# Swapping side chains on a nanobody against Si:ch211-161h7.8

The target was Si:ch211-161h7.8, from Percomorphaceae.

Target sequence: MELAYLPRACVGSLWVLLLPPTVQKHNSSIVTPSQLKSMLSSRNIQLFDVRNPDEYQEGHIPQAVNLPLDVVEESLKLPAEQFQQKFVVKAPGKDDANIVFHCKTGIRSAEALGIARQLGFHRARHLKGGYSAWVEQEGN

Starting nanobody, numbered sequentially along the chain: DVQLQASGGGSVQAGGSLRLSCVASQNVSSFYLVGWYRQVPGSQRERVALIAGTYIKYAGSVEGRFTISRDNAKNSIYLQMNNLKPEDSAVYYCRASTDGSYWGQGTQVTVSS

Predicted complex (target, then binder):
Amino acid sequence: MELAYLPRACVGSLWVLLLPPTVQKHNSSIVTPSQLKSMLSSRNIQLFDVRNPDEYQEGHIPQAVNLPLDVVEESLKLPAEQFQQKFVVKAPGKDDANIVFHCKTGIRSAEALGIARQLGFHRARHLKGGYSAWVEQEGN
Amino acid sequence: DVQLQASGGGSVQAGGSLRLSCVASQNVSSFYLVGWYRQVPGSQRERVALIAGTYIKYAGSVEGRFTISRDNAKNSIYLQMNNLKPEDSAVYYCRASTDGSYWGQGTQVTVSS
Repeated sequence: MELAYLPRACVGSLWVLLLPPTVQKHNSSIVTPSQLKSMLSSRNIQLFDVRNPDEYQEGHIPQAVNLPLDVVEESLKLPAEQFQQKFVVKAPGKDDANIVFHCKTGIRSAEALGIARQLGFHRARHLKGGYSAWVEQEGN
Repeated sequence: DVQLQASGGGSVQAGGSLRLSCVASQNVSSFYLVGWYRQVPGSQRERVALIAGTYIKYAGSVEGRFTISRDNAKNSIYLQMNNLKPEDSAVYYCRASTDGSYWGQGTQVTVSS
């Protein structure tokens, strides 16, 4: 995803060997648990847990708001006032850089991210490895 | 400010059991992550057991012998340790986390052969 606009490369030929070495870039759609920890510490985050409410109630990342995957699209379309009434937090702005979705392992949150980006939240990201990766890092 | 008070350590023969308790100064249900850790002098502190919602994990060396639990009514976190071995001897620390982490004072567990 991080280089979605790359032209068709000359795959399957030695011409690929003349390209610059692949630089391991931070994926602009991904937040690591370490990056999330920094965002939480500075309280500069809009964190949406797209797991089911039962999963959220049993335990969730601090500051996370439950926004189940099944209702992500309709919820992000709400007028800001209605969003705040429903979720008790300010509605995310489409230009906000601090929107992060997460789920258990990252699969549902990747879907939520796709929905959000189609709705114009182009700077939204999701947590790599989800709640499971977060708990493993925090539990060390 | 959160305070954790660990207790229940002591000396026991190999094969015996102990139950560690950790009482929190505020409702333990407010912590999304609770755990027990142990440290032998000269070594790094190691994770023994962890609860974070439905996520429960044990160190391989204690799996099947130790059980972590929490009791919200008593505001407590427990570690039931069965079939203790000399290598389980350590200072045991409880931990609870919200936005930050809080640690209890250690309680010594000594298992003699």

All structures and changes in binding described here came from prediction, and none was measured.

## CDR1 and CDR3, around the target's Pro62 and Glu138

The first candidate carried Y32E in CDR1 and was predicted to hold the target far less firmly than its parent, the starting design. The binder's Tyr32 had rested against the target's His60, Pro62 and Tyr131 and made a hydrogen bond to Trp134. With glutamate there, no reliable bound structure emerged. A charged, flexible side chain was probably a poor substitute for a flat aromatic one among so many rings.

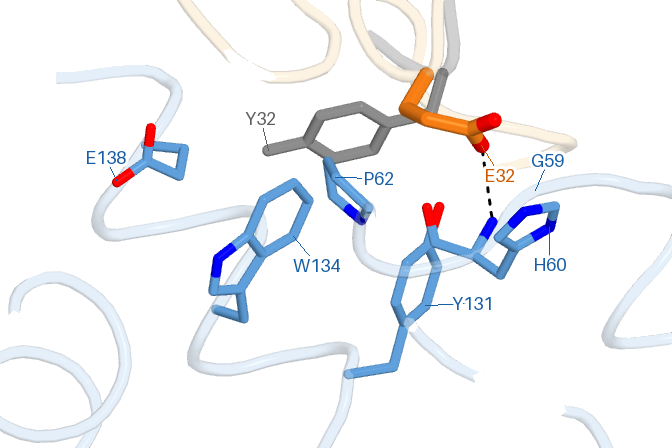
Y32E near the target's His60, Pro62, Tyr131 and Trp134, with the old side chain in gray, the new one in orange and target residues in blue. Each close-up shows one of several predicted models, with close polar atoms joined by dashes; the text follows the consensus of the predictions, so the two can differ.

With D99E in CDR3, predicted binding came out stronger than for the parent. The binder's Asp99 had formed a salt bridge with the target's Arg43 and leaned on Pro62. Glu99 kept both contacts and added a hydrogen bond to the target's Gln63. Glutamate has the same charge as aspartate but is one methylene longer, and that reach likely brought in the new partner. This candidate became the parent.

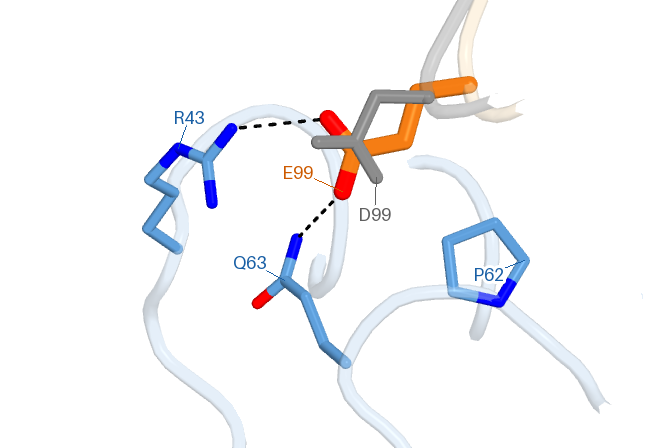
D99E beside the target's Arg43, Pro62 and Gln63.

The binder with Y32V was a much weaker predicted hit than the new parent. Val32 still touched the target's Pro62 and Trp134, but it lost tyrosine's packing with His60 and Tyr131, along with the hydrogen bond to Trp134. Hydrophobic character alone seemed insufficient here, since valine is too short to span the site and has no polar tip.

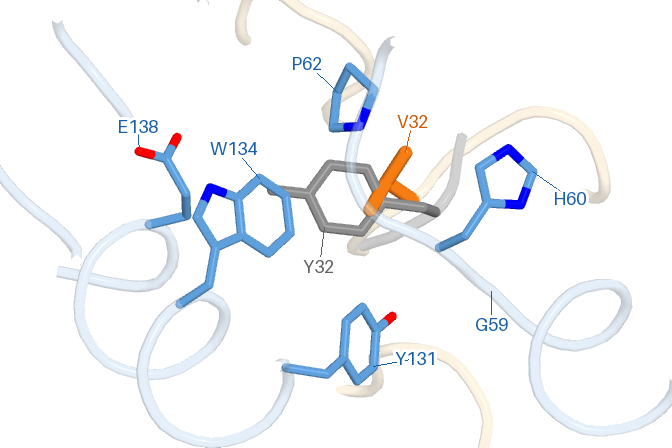
Y32V among the target's His60, Pro62, Tyr131 and Trp134.

For the candidate carrying L33P, also in CDR1, the modelled association was strongly disfavored relative to the parent. The binder's Leu33 had lain against the target's Glu138, whose methylene groups can offer a nonpolar surface despite its charged end. The proline variant could not be placed on the target with confidence. Proline lacks leucine's reach and constrains the backbone, so it may also have disturbed the neighboring Tyr32.

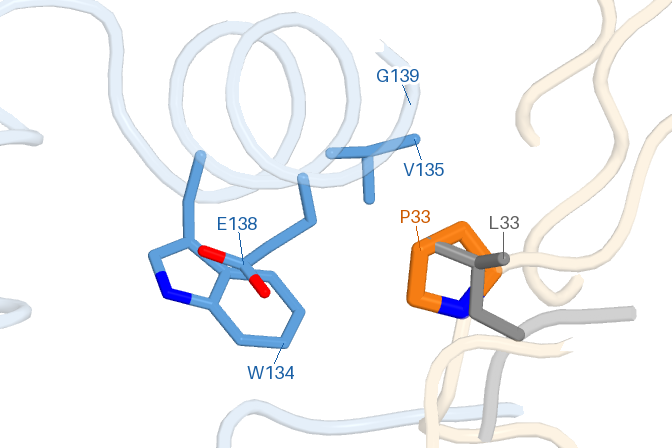
L33P near the target's Trp134, Val135, Glu138 and Gly139.

## CDR2 and CDR1, along the target's helices

The Y55D variant, altered in CDR2, was predicted to be a far weaker binder than the parent. The binder's Tyr55 had covered Ser132, Val135 and Glu136 on a target helix and hydrogen-bonded to Glu136. Asp55 traded all of this for a salt bridge with the target's Lys104. Elsewhere, the binder's Tyr32 gained contact with the target's Gly59, while its Lys57 stopped packing against Glu136. The new charge pair apparently could not repay the lost coverage of the helix.

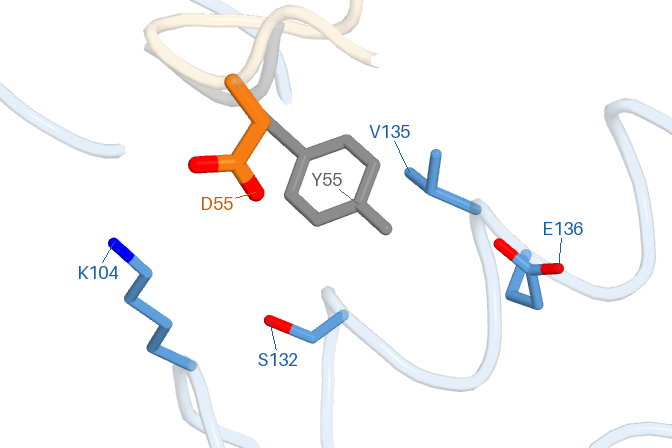
Y55D with the target's Lys104, Ser132, Val135 and Glu136.

With T54I, one position earlier in CDR2, the binder held the target less firmly in the prediction. Its Thr54 had only grazed the target's Glu58, whereas Ile54 packed against it. The added contact did not explain the loss, although a bulkier nonpolar group may have been awkward beside a carboxylate that prefers water.

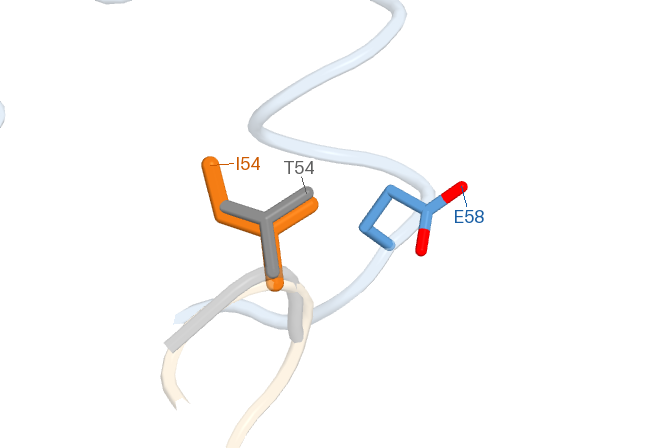
T54I next to the target's Glu58.

With L33F, computed binding came out much weaker than for the parent. Where the binder's Leu33 had fitted against the target's Glu138, phenylalanine left no dependable pose to inspect. Both side chains are hydrophobic, which suggested a problem of shape: a broad, rigid ring may not fit the space that a branched chain had occupied.

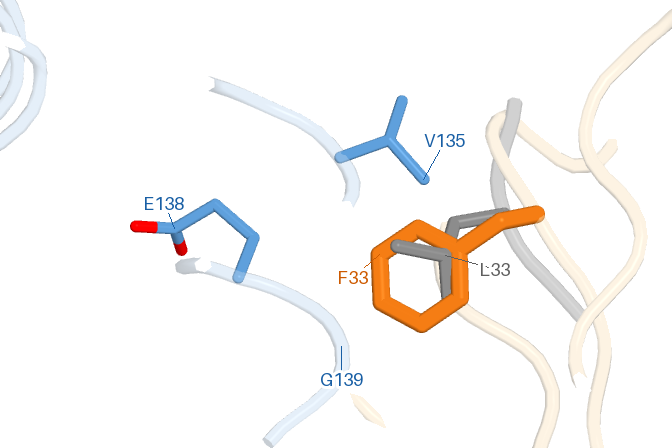
L33F near the target's Val135, Glu138 and Gly139.

The binder with Y55L was a stronger predicted hit than the parent. Leu55 gave up tyrosine's contacts with the target's Ser132 and Glu136, including the hydrogen bond, but stayed on Val135 and now touched Tyr131. The binder's Ala52 gained a backbone hydrogen bond to that same Tyr131, while its Lys57 lost some packing against Glu136. Leucine plausibly matched the nonpolar part of this helix better and let CDR2 settle against it. This candidate, carrying D99E and Y55L, became the parent.

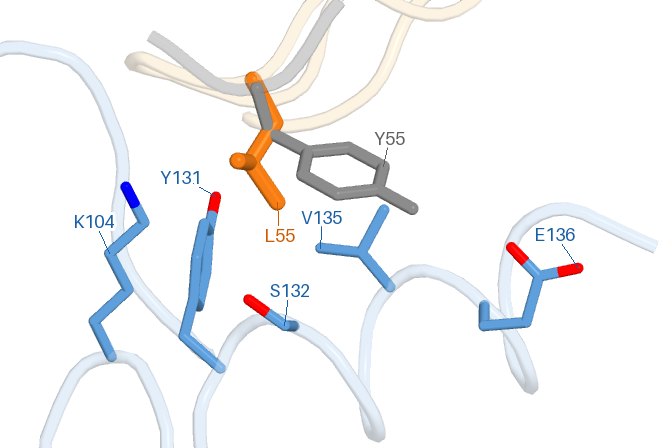
Y55L with the target's Tyr131, Ser132, Val135 and Glu136.

For the candidate carrying K57G in CDR2, the predicted association was disfavored relative to that parent. The binder's Lys57 had formed a salt bridge with the target's Glu136, and glycine made no lasting contact in its place. The binder's Leu55 picked up contact with the target's Ser132, but this seemingly did not offset the loss of a positive charge beside an acidic stretch of helix.

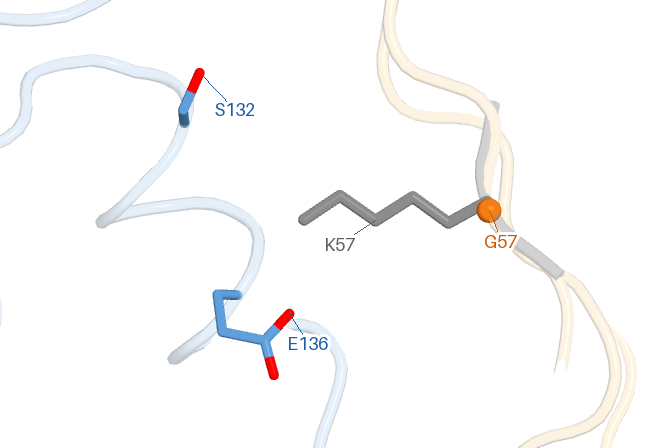
K57G near the target's Ser132 and Glu136.

The L55S variant was a much weaker binder than the parent in the model. Ser55 no longer engaged the target consistently, so leucine's packing on the target's Tyr131 and Val135 disappeared, as did the backbone hydrogen bond from the binder's Ala52 to Tyr131. Serine and aspartate had both fared badly where tyrosine and leucine had served, suggesting that position 55 needed enough nonpolar bulk to cover Val135.

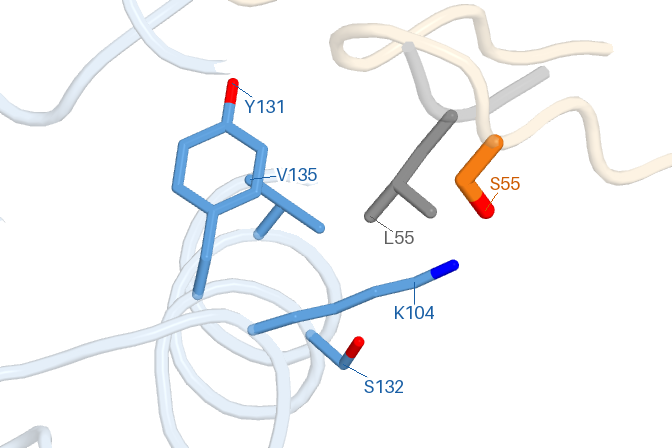
L55S with the target's Tyr131, Ser132 and Val135.

## The binder's Leu33 and the Gly53–Thr54 stretch

With L33Y, the binder was expected to hold the target far less firmly than the parent did. The contact between its Leu33 and the target's Glu138 gave way to an uncertain pose. Tyrosine's hydroxyl could in principle bond to a glutamate, yet the result echoed that for phenylalanine, pointing again to the ring as a likely misfit.

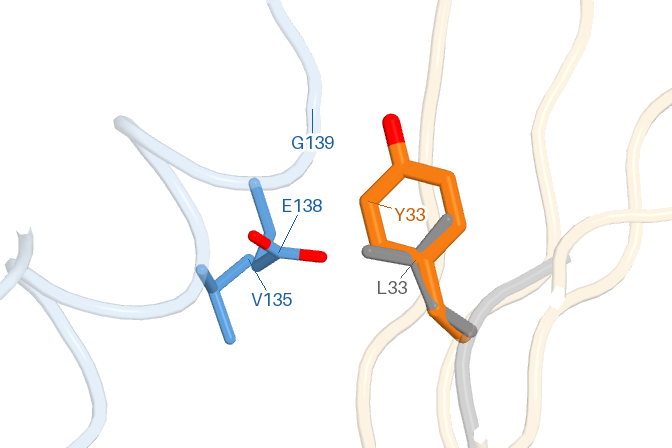
L33Y near the target's Val135, Glu138 and Gly139.

With G53L in CDR2, modelled binding came out far weaker than for the parent. The binder's Gly53 had only brushed the target's Glu58, Gly59 and Tyr131, and the leucine variant yielded no trustworthy complex. Light contact at a glycine need not mean spare room. Leucine may have collided with the target, or the loop may have needed a backbone shape that glycine adopts most easily.

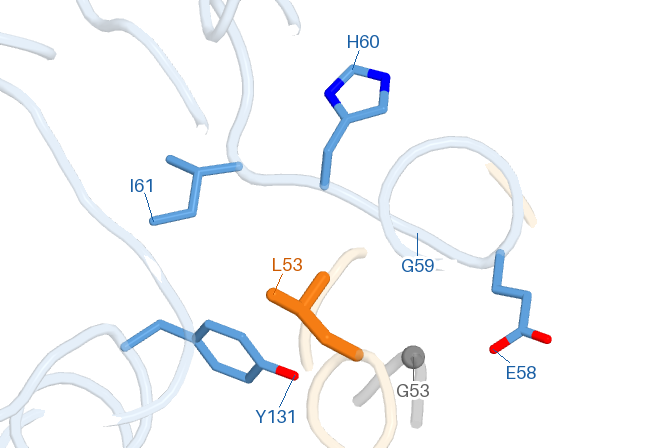
G53L near the target's Glu58, Gly59, His60 and Tyr131.

The binder with L33G was a far weaker predicted hit than the parent. Glycine removed the side chain that had met the target's Glu138, and the binding pose was again unresolved. Crowding could not account for this case. Together with the proline and aromatic swaps, it suggested that leucine's particular size and shape mattered, perhaps for supporting CDR1 as well as for touching the target.

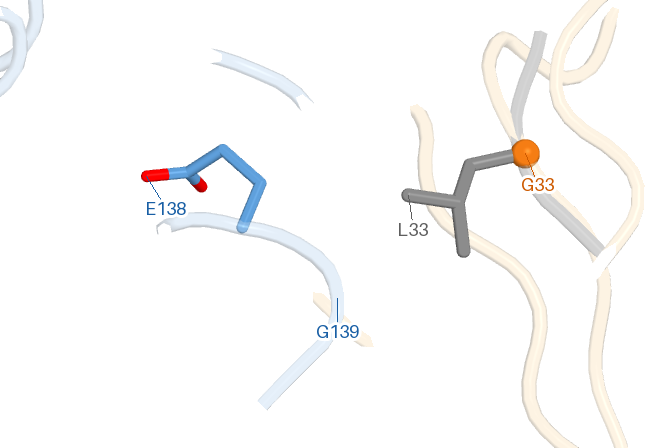
L33G, with the variant overlaid on the parent's pose, near the target's Glu138 and Gly139.

For the candidate carrying T54V, the computed association was on par with the parent. In this parent the binder's Thr54 sat against the target's Glu58, and the similarly shaped valine did too. The binder's Tyr32 and Leu55 gained contacts with the target's Gly59 and Ser132, respectively, with no clear benefit. Threonine's hydroxyl therefore looked dispensable, and the parent was retained.

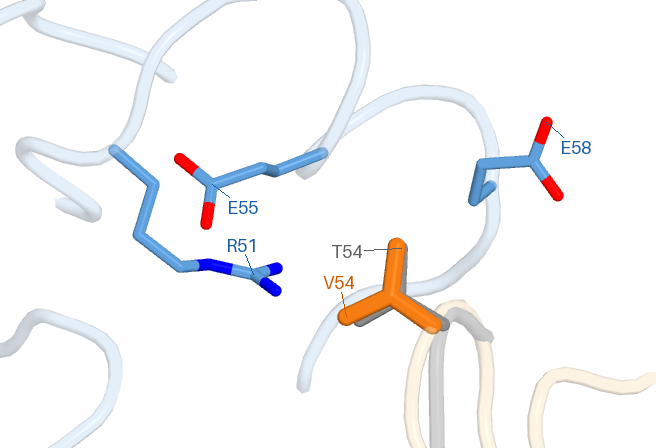
T54V with the target's Arg51, Glu55 and Glu58.

## Binder positions 32 and 54, on either side of the target's Gly59

The Y32H variant was predicted to be a much weaker binder than the parent. His32 stayed against the target's Pro62 and made a hydrogen bond to the backbone of His60, but it lost tyrosine's packing with His60, Tyr131 and Trp134 and the hydrogen bond to Trp134. The binder's Leu55 also gained contact with the target's Ser132. Although histidine is aromatic, its smaller, more polar ring apparently could not fill the site.

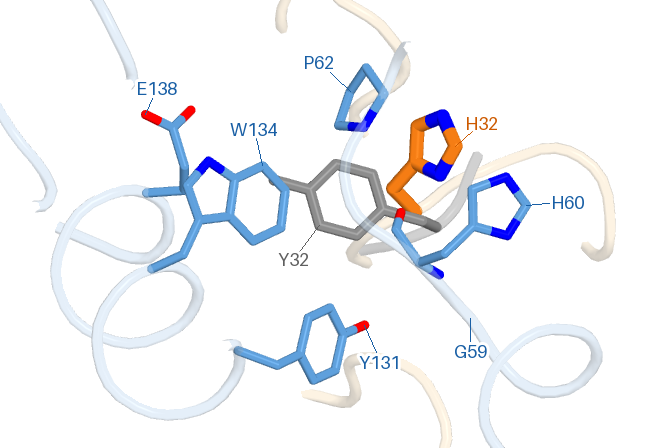
Y32H among the target's His60, Pro62, Tyr131 and Trp134.

With Y32D, the modelled binder held the target far less firmly. As with glutamate, no convincing pose replaced the one in which the binder's Tyr32 had nestled among the target's His60, Pro62, Tyr131 and Trp134. Aspartate offers little surface for packing, and a charge is costly to bury. Every replacement tried here had lacked tyrosine's combination of a large ring and a hydroxyl.

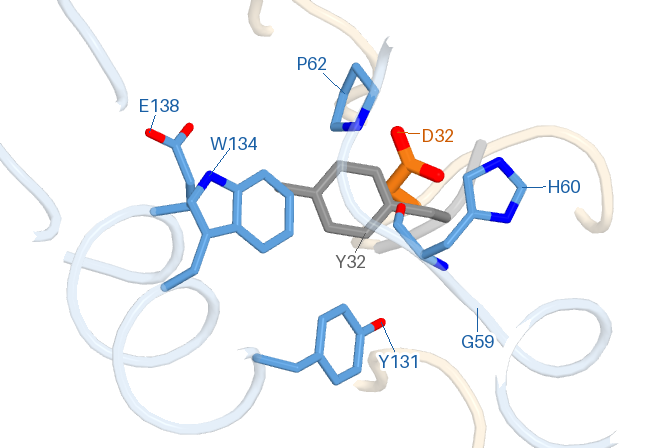
Y32D near the target's His60, Pro62, Tyr131 and Trp134.

With T54S, predicted binding came out about equal to the parent, which was kept. The binder's Ser54 only skimmed the target's Glu58, where threonine had packed against it, so this contact seemed to contribute little. Serine, threonine and valine had behaved alike, and only the larger isoleucine had carried a cost, though it had been tried on an earlier parent.

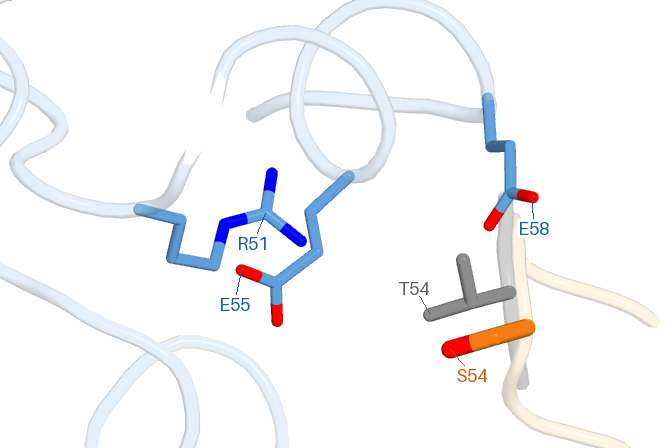
T54S with the target's Arg51, Glu55 and Glu58.

## The interface as a whole

The best design overall carried D99E and Y55L. It was predicted to bind far better than the starting nanobody, and its interface was modelled with confidence.

Final nanobody sequence: DVQLQASGGGSVQAGGSLRLSCVASQNVSSFYLVGWYRQVPGSQRERVALIAGTLIKYAGSVEGRFTISRDNAKNSIYLQMNNLKPEDSAVYYCRASTEGSYWGQGTQVTVSS

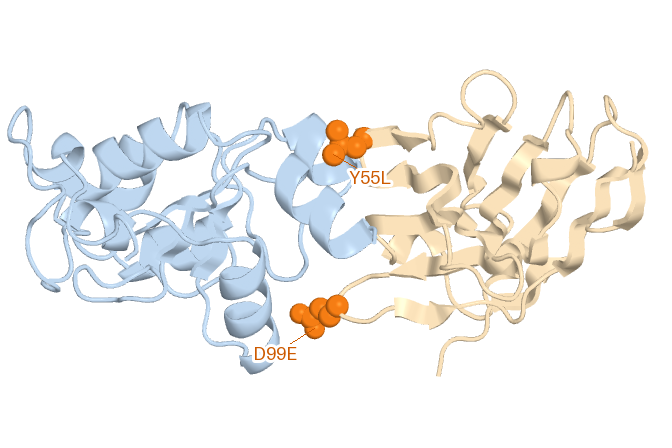
The whole final complex, with the target in pale blue, the binder in pale orange and the side chains that differ from the start as orange spheres.

The predictions favored an interface built on a few well-fitted nonpolar side chains. These were tyrosine at binder position 32, among the target's His60, Pro62, Tyr131 and Trp134; leucine at 33, against Glu138; and leucine at 55, over Tyr131 and Val135. In CDR2 they also favored keeping glycine at 53 and a small residue, polar or not, at 54.

Around that core, the predictions favored complementary charges with enough reach: glutamate at binder position 99 for the target's Arg43 and Gln63, and lysine at 57 for Glu136. The final model also paired the binder's Arg47 with the target's Glu136, and showed hydrogen bonds from the binder's Tyr37 and Arg95 to the backbone of Gly139 and Glu138, respectively. The binder's Ala52 lay against the target's Val135 and bonded through its backbone to Tyr131. Those four binder positions were never swapped, so their importance remained untested.

The predictions argued against smaller or acidic residues at 32, aromatic rings, proline or glycine at 33, added bulk at 53 or 54, short polar side chains at 55, and removing the lysine at 57. A new salt bridge or hydrogen bond did not make up for lost packing at 55 or 32, while the gain at 99 came from adding a bond and keeping the existing contacts.